# Substitutions in a nanobody against a nucleotidyl transferase domain

The nanobody (VHH) covered a mixed surface of helices and loops on its target, a polymerase nucleotidyl transferase domain-containing protein from the Terrabacteria group. Two helical stretches presented hydrophobic side chains bordered by charged ones, while the N-terminal segment and two further loops offered both side chains and exposed backbone. All structures and binding effects described here were predicted by computation rather than measured.

Target sequence: MAKIQNMKRDEAIAILTTYHESLKGFGVKSLFIFGSVARNEARLDSDVDLLVEFDKPVGLFTFIRLQRYLESILGCSVDLGTPDSVKSYLQDSVFKDVIRAI

Starting nanobody: QLQLVESGGGLVQAGGSLRLSCTASGSVLRMGWFRQGPGKEREFVAYILWAVGITYYADSVKGRFTISRDNAKNTLYLQMNSLKSEDTAVYYCAARSFGSTSSFDVWGKGTRVTVSS

Computed backbone of the complex, before any changes:
Amino acid sequence: MAKIQNMKRDEAIAILTTYHESLKGFGVKSLFIFGSVARNEARLDSDVDLLVEFDKPVGLFTFIRLQRYLESILGCSVDLGTPDSVKSYLQDSVFKDVIRAI
Amino acid sequence: QLQLVESGGGLVQAGGSLRLSCTASGSVLRMGWFRQGPGKEREFVAYILWAVGITYYADSVKGRFTISRDNAKNTLYLQMNSLKSEDTAVYYCAARSFGSTSSFDVWGKGTRVTVSS
């Protein structure tokens, strides 16, 4: 019985690493994966949870363009935030799983 | 609304080859092929991450089928070689659109492939 393969953590990292120079064009300094993909528990319909740090503050337009770009190269929906945007009651669970992709 | 139109199905002799096409009317996150044989459930064949071109295959078709895409034509292909009678099915093009919560949320109407001995 054939199984549909989910995106694995290392595959997500490989894609993000491959497109690192394009991400720098958005002002990306660092990019982190957390959540189900980071734990290799993602389902085919799961979002990829990412946190981004920028070299300099960016506006909402750039943030949305980056989110759309990340969705395009990963082939799935992306939940994009910044480390400062993580609500205090979620910080322990989010940062427990965090893995640096860039 | 994103629409998918398949073509290329037909009758082919066992051991033969056939190429399916599917044109998408808009942007997609990924596209793939599924098939449903007579009296069987729909099964996965292959998919491709649209922007980056990374491919995934069902074990039953590895080495015989090749999925590919042409970004300029917004068209997905399935090259089917060394066809067997068990490949007889209606083949469906499927896609995941931006904003979708499903693995594949848009489906074509299907194109019939019959492999005769």

Residues are numbered sequentially along each chain, without an antibody numbering scheme. Each step was made on the parent, meaning the best design up to that point.

## 1. L29Y

With L29Y, computed binding went down sharply, and the starting design remained the parent. Nanobody L29 had rested against target E71, G75 and C76, where a helix runs into a loop. The tyrosine variant could not be placed reliably on the target, so the cause is uncertain, but the larger, rigid ring may have fitted this spot poorly.

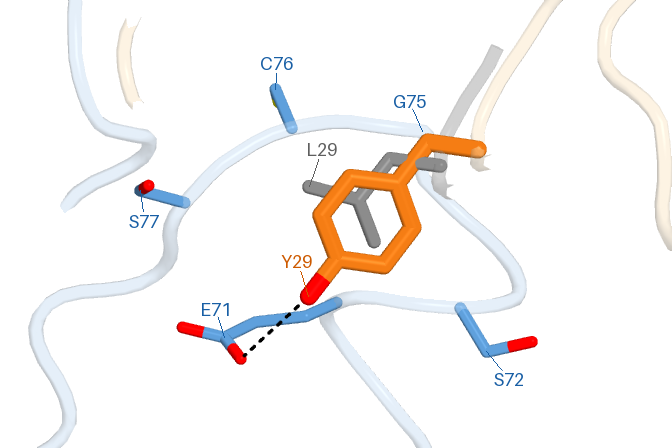
L29Y near target E71, G75 and C76, with the old side chain in gray, the new one in orange and target residues in blue. Throughout, dashed lines are the polar contacts of just the one model drawn; the text counts only contacts that most of the models share.

## 2. L29S and R96H

Together, L29S and R96H were predicted to be strongly deleterious and were not kept. Besides shortening the leucine, the pair removed nanobody R96, which had touched target C76 and hydrogen-bonded to target S77 and the L44 backbone. No dependable complex emerged. Serine offers little nonpolar surface and histidine lacks arginine's reach, so either or both could have been responsible.

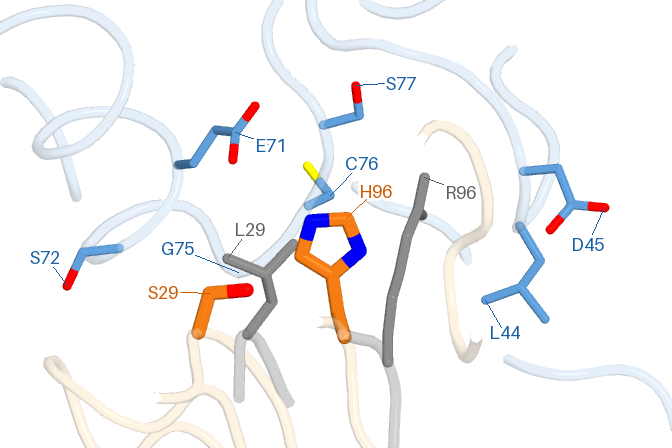
L29S and R96H with target L44, E71, G75, C76 and S77.

## 3. L29W

L29W underperformed the parent by a wide margin in silico and was dropped. The leucine's contacts with target E71, G75 and C76 gave way to an uncertain binding mode. Taken with the tyrosine result, this suggested that the site accommodates an aliphatic side chain more readily than a bulky aromatic one.

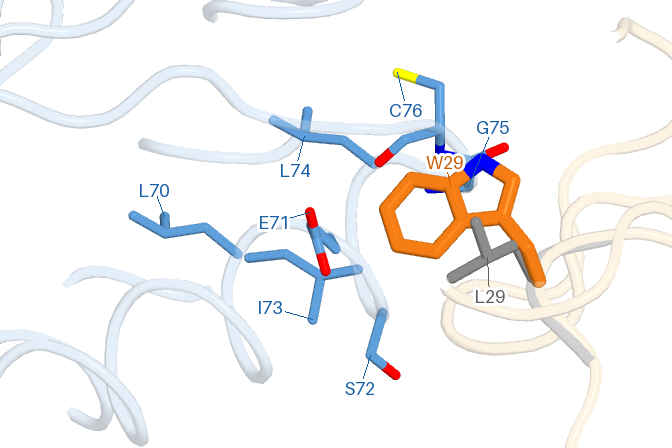
L29W, laid onto the parent's pose, beside target residues L70 to C76.

## 4. V52M

V52M was expected to hurt binding severely and was discarded. Nanobody V52 had sat against target Y19 and I73, a hydrophobic patch formed by both helices. The variant had no well-defined position on the target. Because methionine is also nonpolar, its extra length or flexibility was the likelier problem.

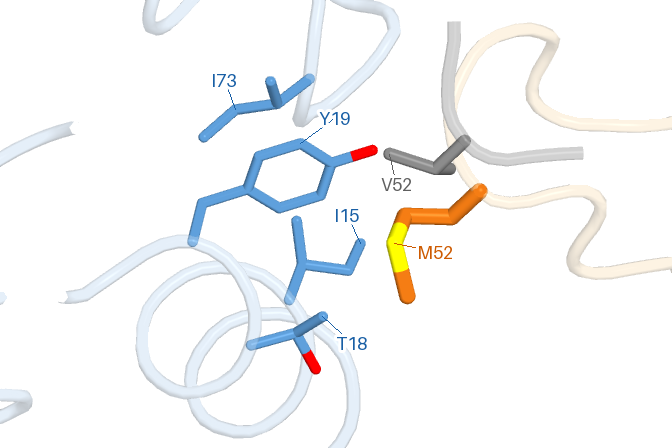
V52M facing target I15, T18, Y19 and I73.

## 5. V52L

Computed binding also fell steeply with V52L, leaving the parent unchanged. Where valine had met target Y19 and I73, no contacts could be assigned with confidence. Leucine adds just one carbon and branches farther from the backbone, which implied that the patch is sensitive to small changes in shape.

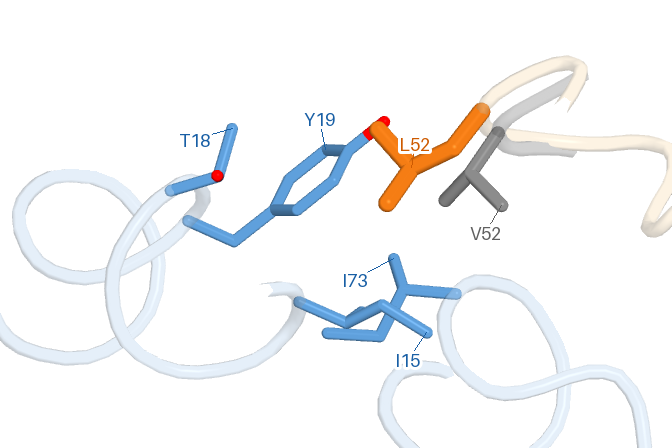
V52L alongside target I15, T18, Y19 and I73.

## 6. F98Q

F98Q was predicted to be beneficial, and this variant became the parent. The phenylalanine had leaned on target S72, whereas glutamine lay against target R68 and hydrogen-bonded to E71. A neutral amide can both donate and accept hydrogen bonds, and it probably suited this charged helix face better than a nonpolar ring. Elsewhere, nanobody Y56 gained contact with target E11, and nanobody L29 lost contact with target E71.

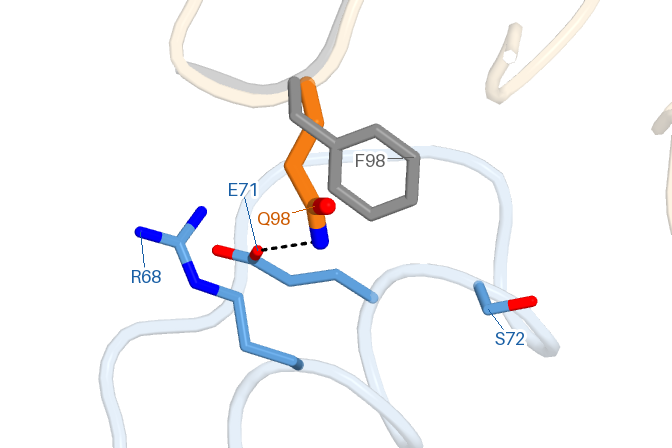
F98Q beside target R68, E71 and S72.

## 7. R30L

R30L sent computed binding far down and was rejected. Nanobody R30 had lain against target L44 and hydrogen-bonded to its backbone, but the variant gave no trustworthy arrangement. A leucine side chain cannot make that bond, so nonpolar contact alone may have been insufficient at this loop.

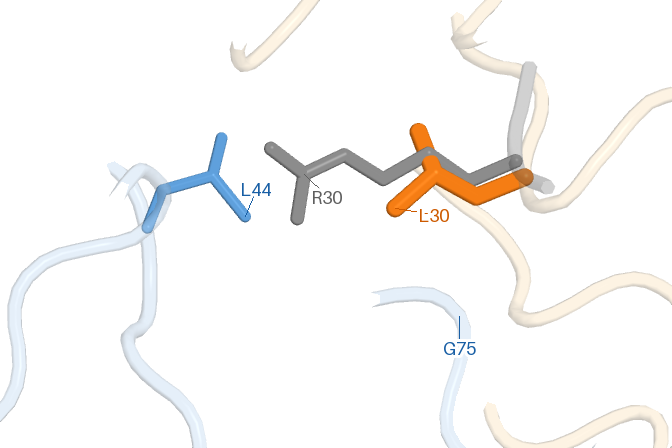
R30L with target L44 and G75.

## 8. V52W

The V52W variant greatly underperformed in silico and was set aside. In the current parent, the valine touched target I15 as well as Y19 and I73. With tryptophan the nanobody's placement became uncertain, consistent with a patch that has little room for anything larger than valine.

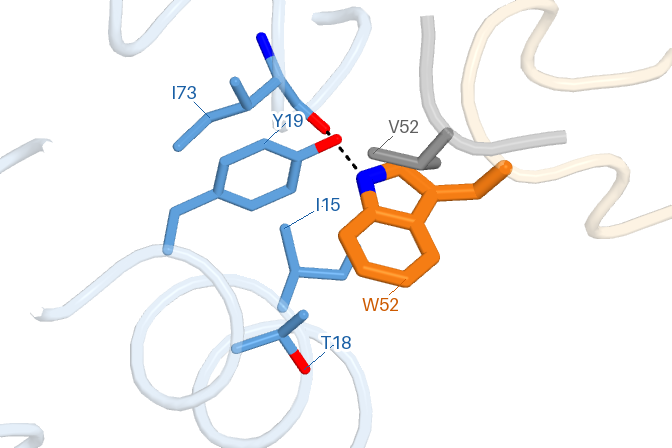
V52W opposite target I15, T18, Y19 and I73.

## 9. S103R

S103R was predicted to be highly deleterious, so the parent stood. The small serine had fitted against target L44, and the arginine variant yielded no reliable complex. Although arginine could in principle pair with nearby target D45, its bulk may have crowded the loop.

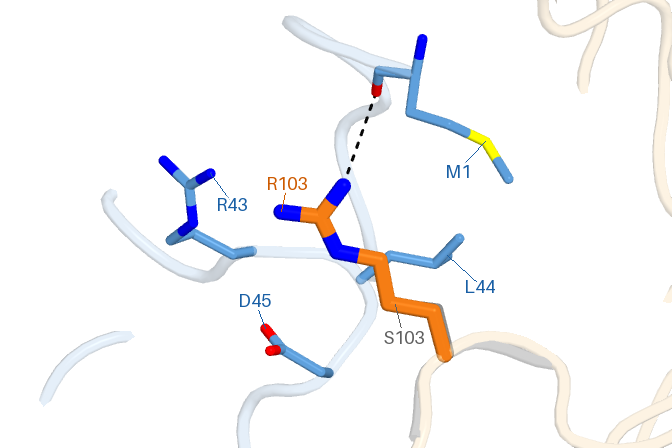
S103R near target M1, R43, L44 and D45.

## 10. Y47S and Y56T

Combining Y47S with Y56T was expected to hurt greatly, and neither was retained. Nanobody Y47 had contacted target I4 and L44 and hydrogen-bonded to the Q5 backbone. Nanobody Y56 had lain against target Q5 and E11, with a hydrogen bond to the latter. The variant could not be positioned with confidence. Losing both rings probably weakened the hold on the target's N-terminal region, though the share of each was not resolved here.

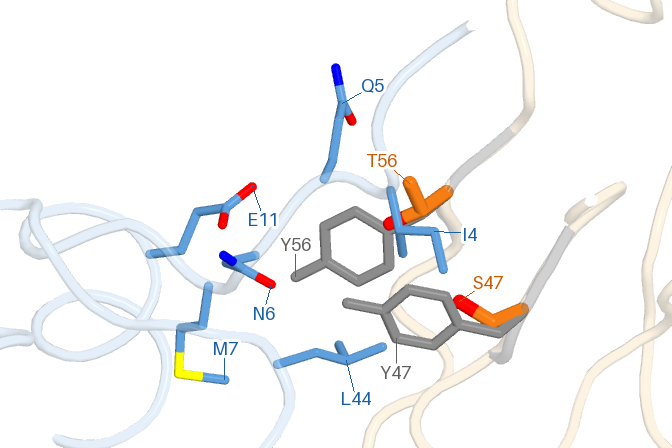
Y47S and Y56T, laid onto the parent's pose, with target I4, Q5, E11 and L44.

## 11. S103A

Computed binding went up with S103A, which was carried forward alongside F98Q. Alanine kept the serine's contact with target L44 and added one with D45. A methyl group may have settled against this loop more easily than a hydroxyl, which is costly to bury without a partner. A close fit would also account for the arginine result.

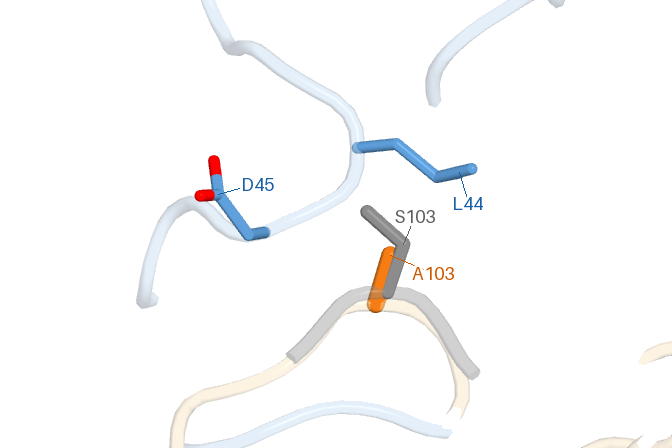
S103A against target L44 and D45.

## 12. A51V

A51V outperformed the parent in silico and was adopted. The alanine had only grazed target Y19, S72 and I73, while valine made firm contact with S72 and I73. Its two additional methyl groups apparently filled spare space beside the helix, space that neighbouring nanobody position 52 seemed to lack.

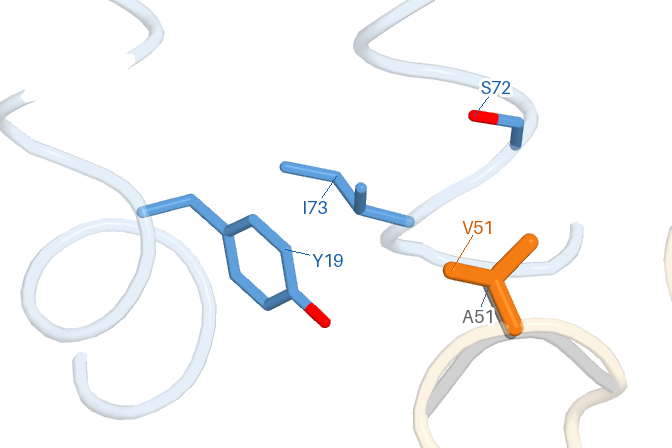
A51V next to target Y19, S72 and I73.

## 13. I54A and Q98R

The pair I54A and Q98R was predicted to be roughly neutral and was not taken forward. Alanine gave up the isoleucine's contact with target I15. Arginine, like glutamine, touched target R68 and bonded to its backbone. It also formed a salt bridge with target E71 in place of a hydrogen bond, and a new hydrogen bond to S72. However, it brought a positive charge close to target R68, and the bond from the nanobody S100 backbone to target S77 was lost. Gains and losses may have cancelled, but neither substitution was tested alone.

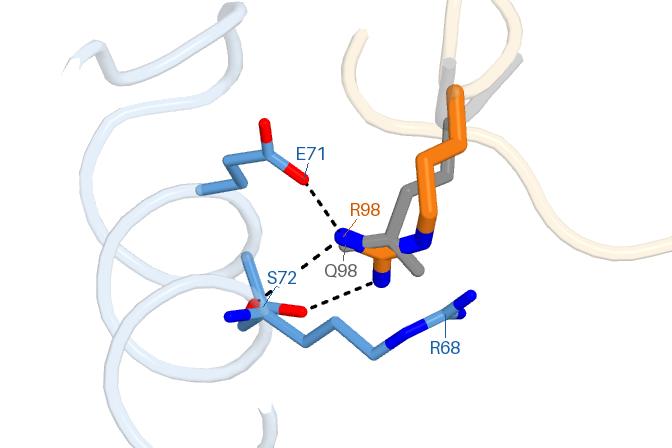
Q98R among target R68, E71 and S72.

## 14. R96K and T101S

R96K with T101S was expected to help, and both entered the parent. Lysine made the same contacts as the arginine it replaced, touching target C76 and hydrogen-bonding to S77. Serine, like threonine, only brushed target D45. The contacts therefore did not explain the gain, which could not be assigned to either substitution.

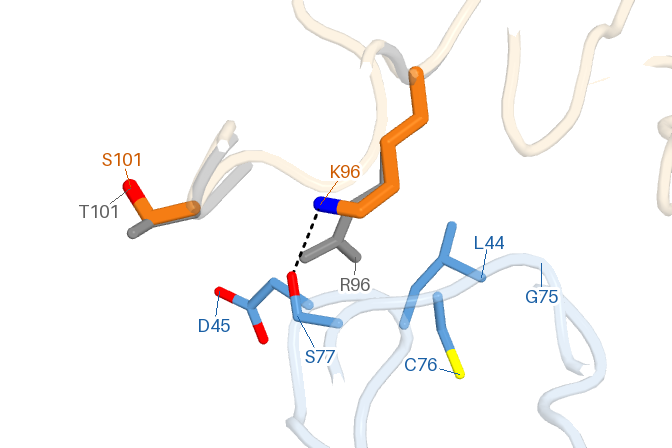
R96K and T101S with target D45, C76 and S77.

## 15. Y56A

Y56A lowered computed binding and was not kept. Alanine still reached target Q5 but lost both the packing and the hydrogen bond with E11. Nanobody L29 also lost contact with target C76, while nanobody R30 gained a bond to the target G75 backbone. The loss of the ring's reach across to E11 was a plausible cause of the decline.

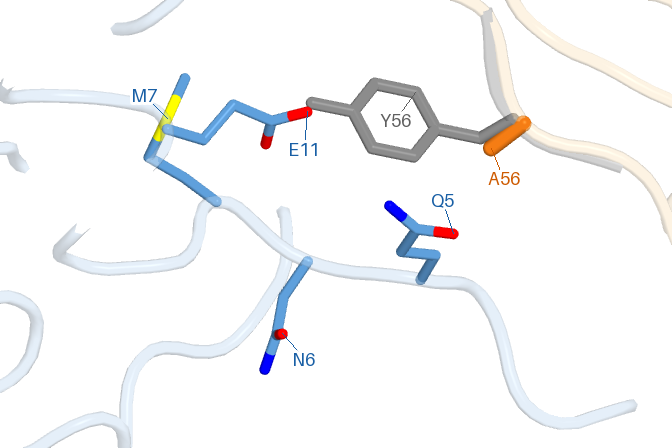
Y56A near target Q5, N6, M7 and E11.

## 16. V52L

Repeated on the newer parent, V52L was again predicted to be strongly deleterious and was rejected. This time the contacts could be read: leucine touched target I15 and Y19 but no longer I73. Nanobody L29 lost target C76, and nanobody R30 exchanged its backbone partner from target L44 to G75. The longer side chain may have shifted the nanobody enough to disturb other parts of the interface.

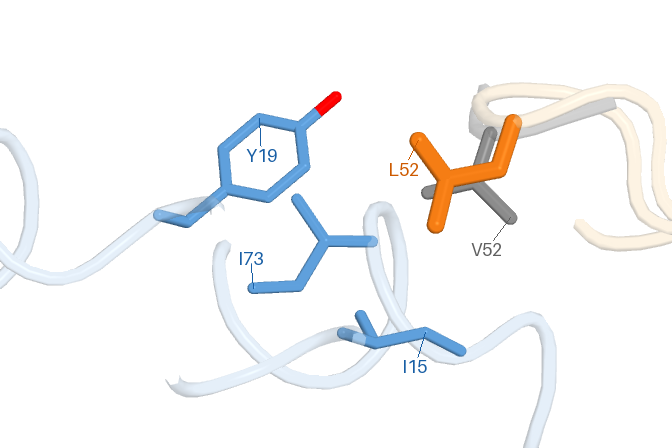
V52L with target I15, Y19 and I73.

## 17. S101K

S101K left computed binding essentially unchanged, and serine was retained. The serine had made only marginal contact with target D45, and lysine did little more with D45 and D47. No steady salt bridge appeared, perhaps because the side chain remained largely in solvent.

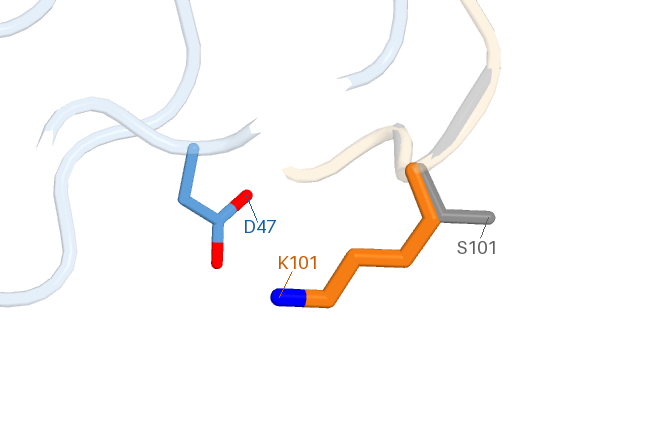
S101K and target D47.

## 18. Y56F

Y56F performed on a par with the parent in silico, so tyrosine stayed. Phenylalanine lost the hydrogen bond to target E11 but remained against Q5 and E11 and also touched M7. Nanobody R30 gained a bond to the target G75 backbone. Set beside Y56A, this suggested that the ring mattered more than its hydroxyl.

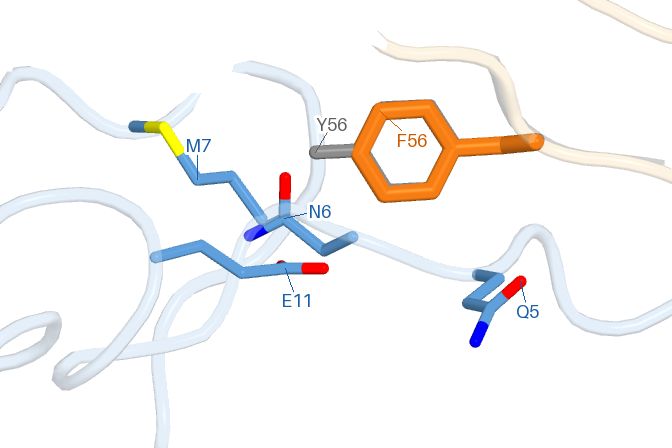
Y56F beside target Q5, N6, M7 and E11.

## Final design and target preferences

The best design was the parent established in step 14, carrying A51V, R96K, F98Q, T101S and S103A. It far outperformed the starting nanobody in silico, and its interface was modelled with confidence.

Final nanobody: QLQLVESGGGLVQAGGSLRLSCTASGSVLRMGWFRQGPGKEREFVAYILWVVGITYYADSVKGRFTISRDNAKNTLYLQMNSLKSEDTAVYYCAAKSQGSSSAFDVWGKGTRVTVSS

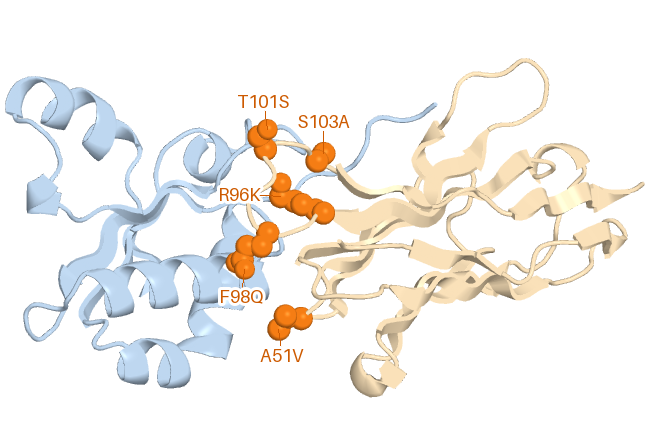
The final complex, with the target in pale blue, the nanobody in pale orange and side chains that differ from the start as orange spheres.

On the target's helices and the adjoining loop, the predictions favored closely fitted aliphatic side chains. These were valine at nanobody position 52 against target I15, Y19 and I73, valine at 51 against target S72 and I73, and leucine at 29 against target E71, G75 and C76. Beside the charged target residues R68 and E71, glutamine was preferred to phenylalanine at nanobody position 98.

Along the loops, the favored design paired long hydrogen-bond donors with one small residue: nanobody R30 bonded to the target L44 backbone, nanobody K96 bonded to target S77, and nanobody A103 fitted against target L44 and D45. The target's N-terminal region was best met by an aromatic ring at nanobody position 56, either tyrosine or phenylalanine, and probably by nanobody Y47, which was never changed alone. Nanobody position 101 appeared tolerant.

The predictions argued against enlarging nanobody V52, even to leucine, and against large aromatics at 29, leucine at 30, alanine at 56 and arginine at 103.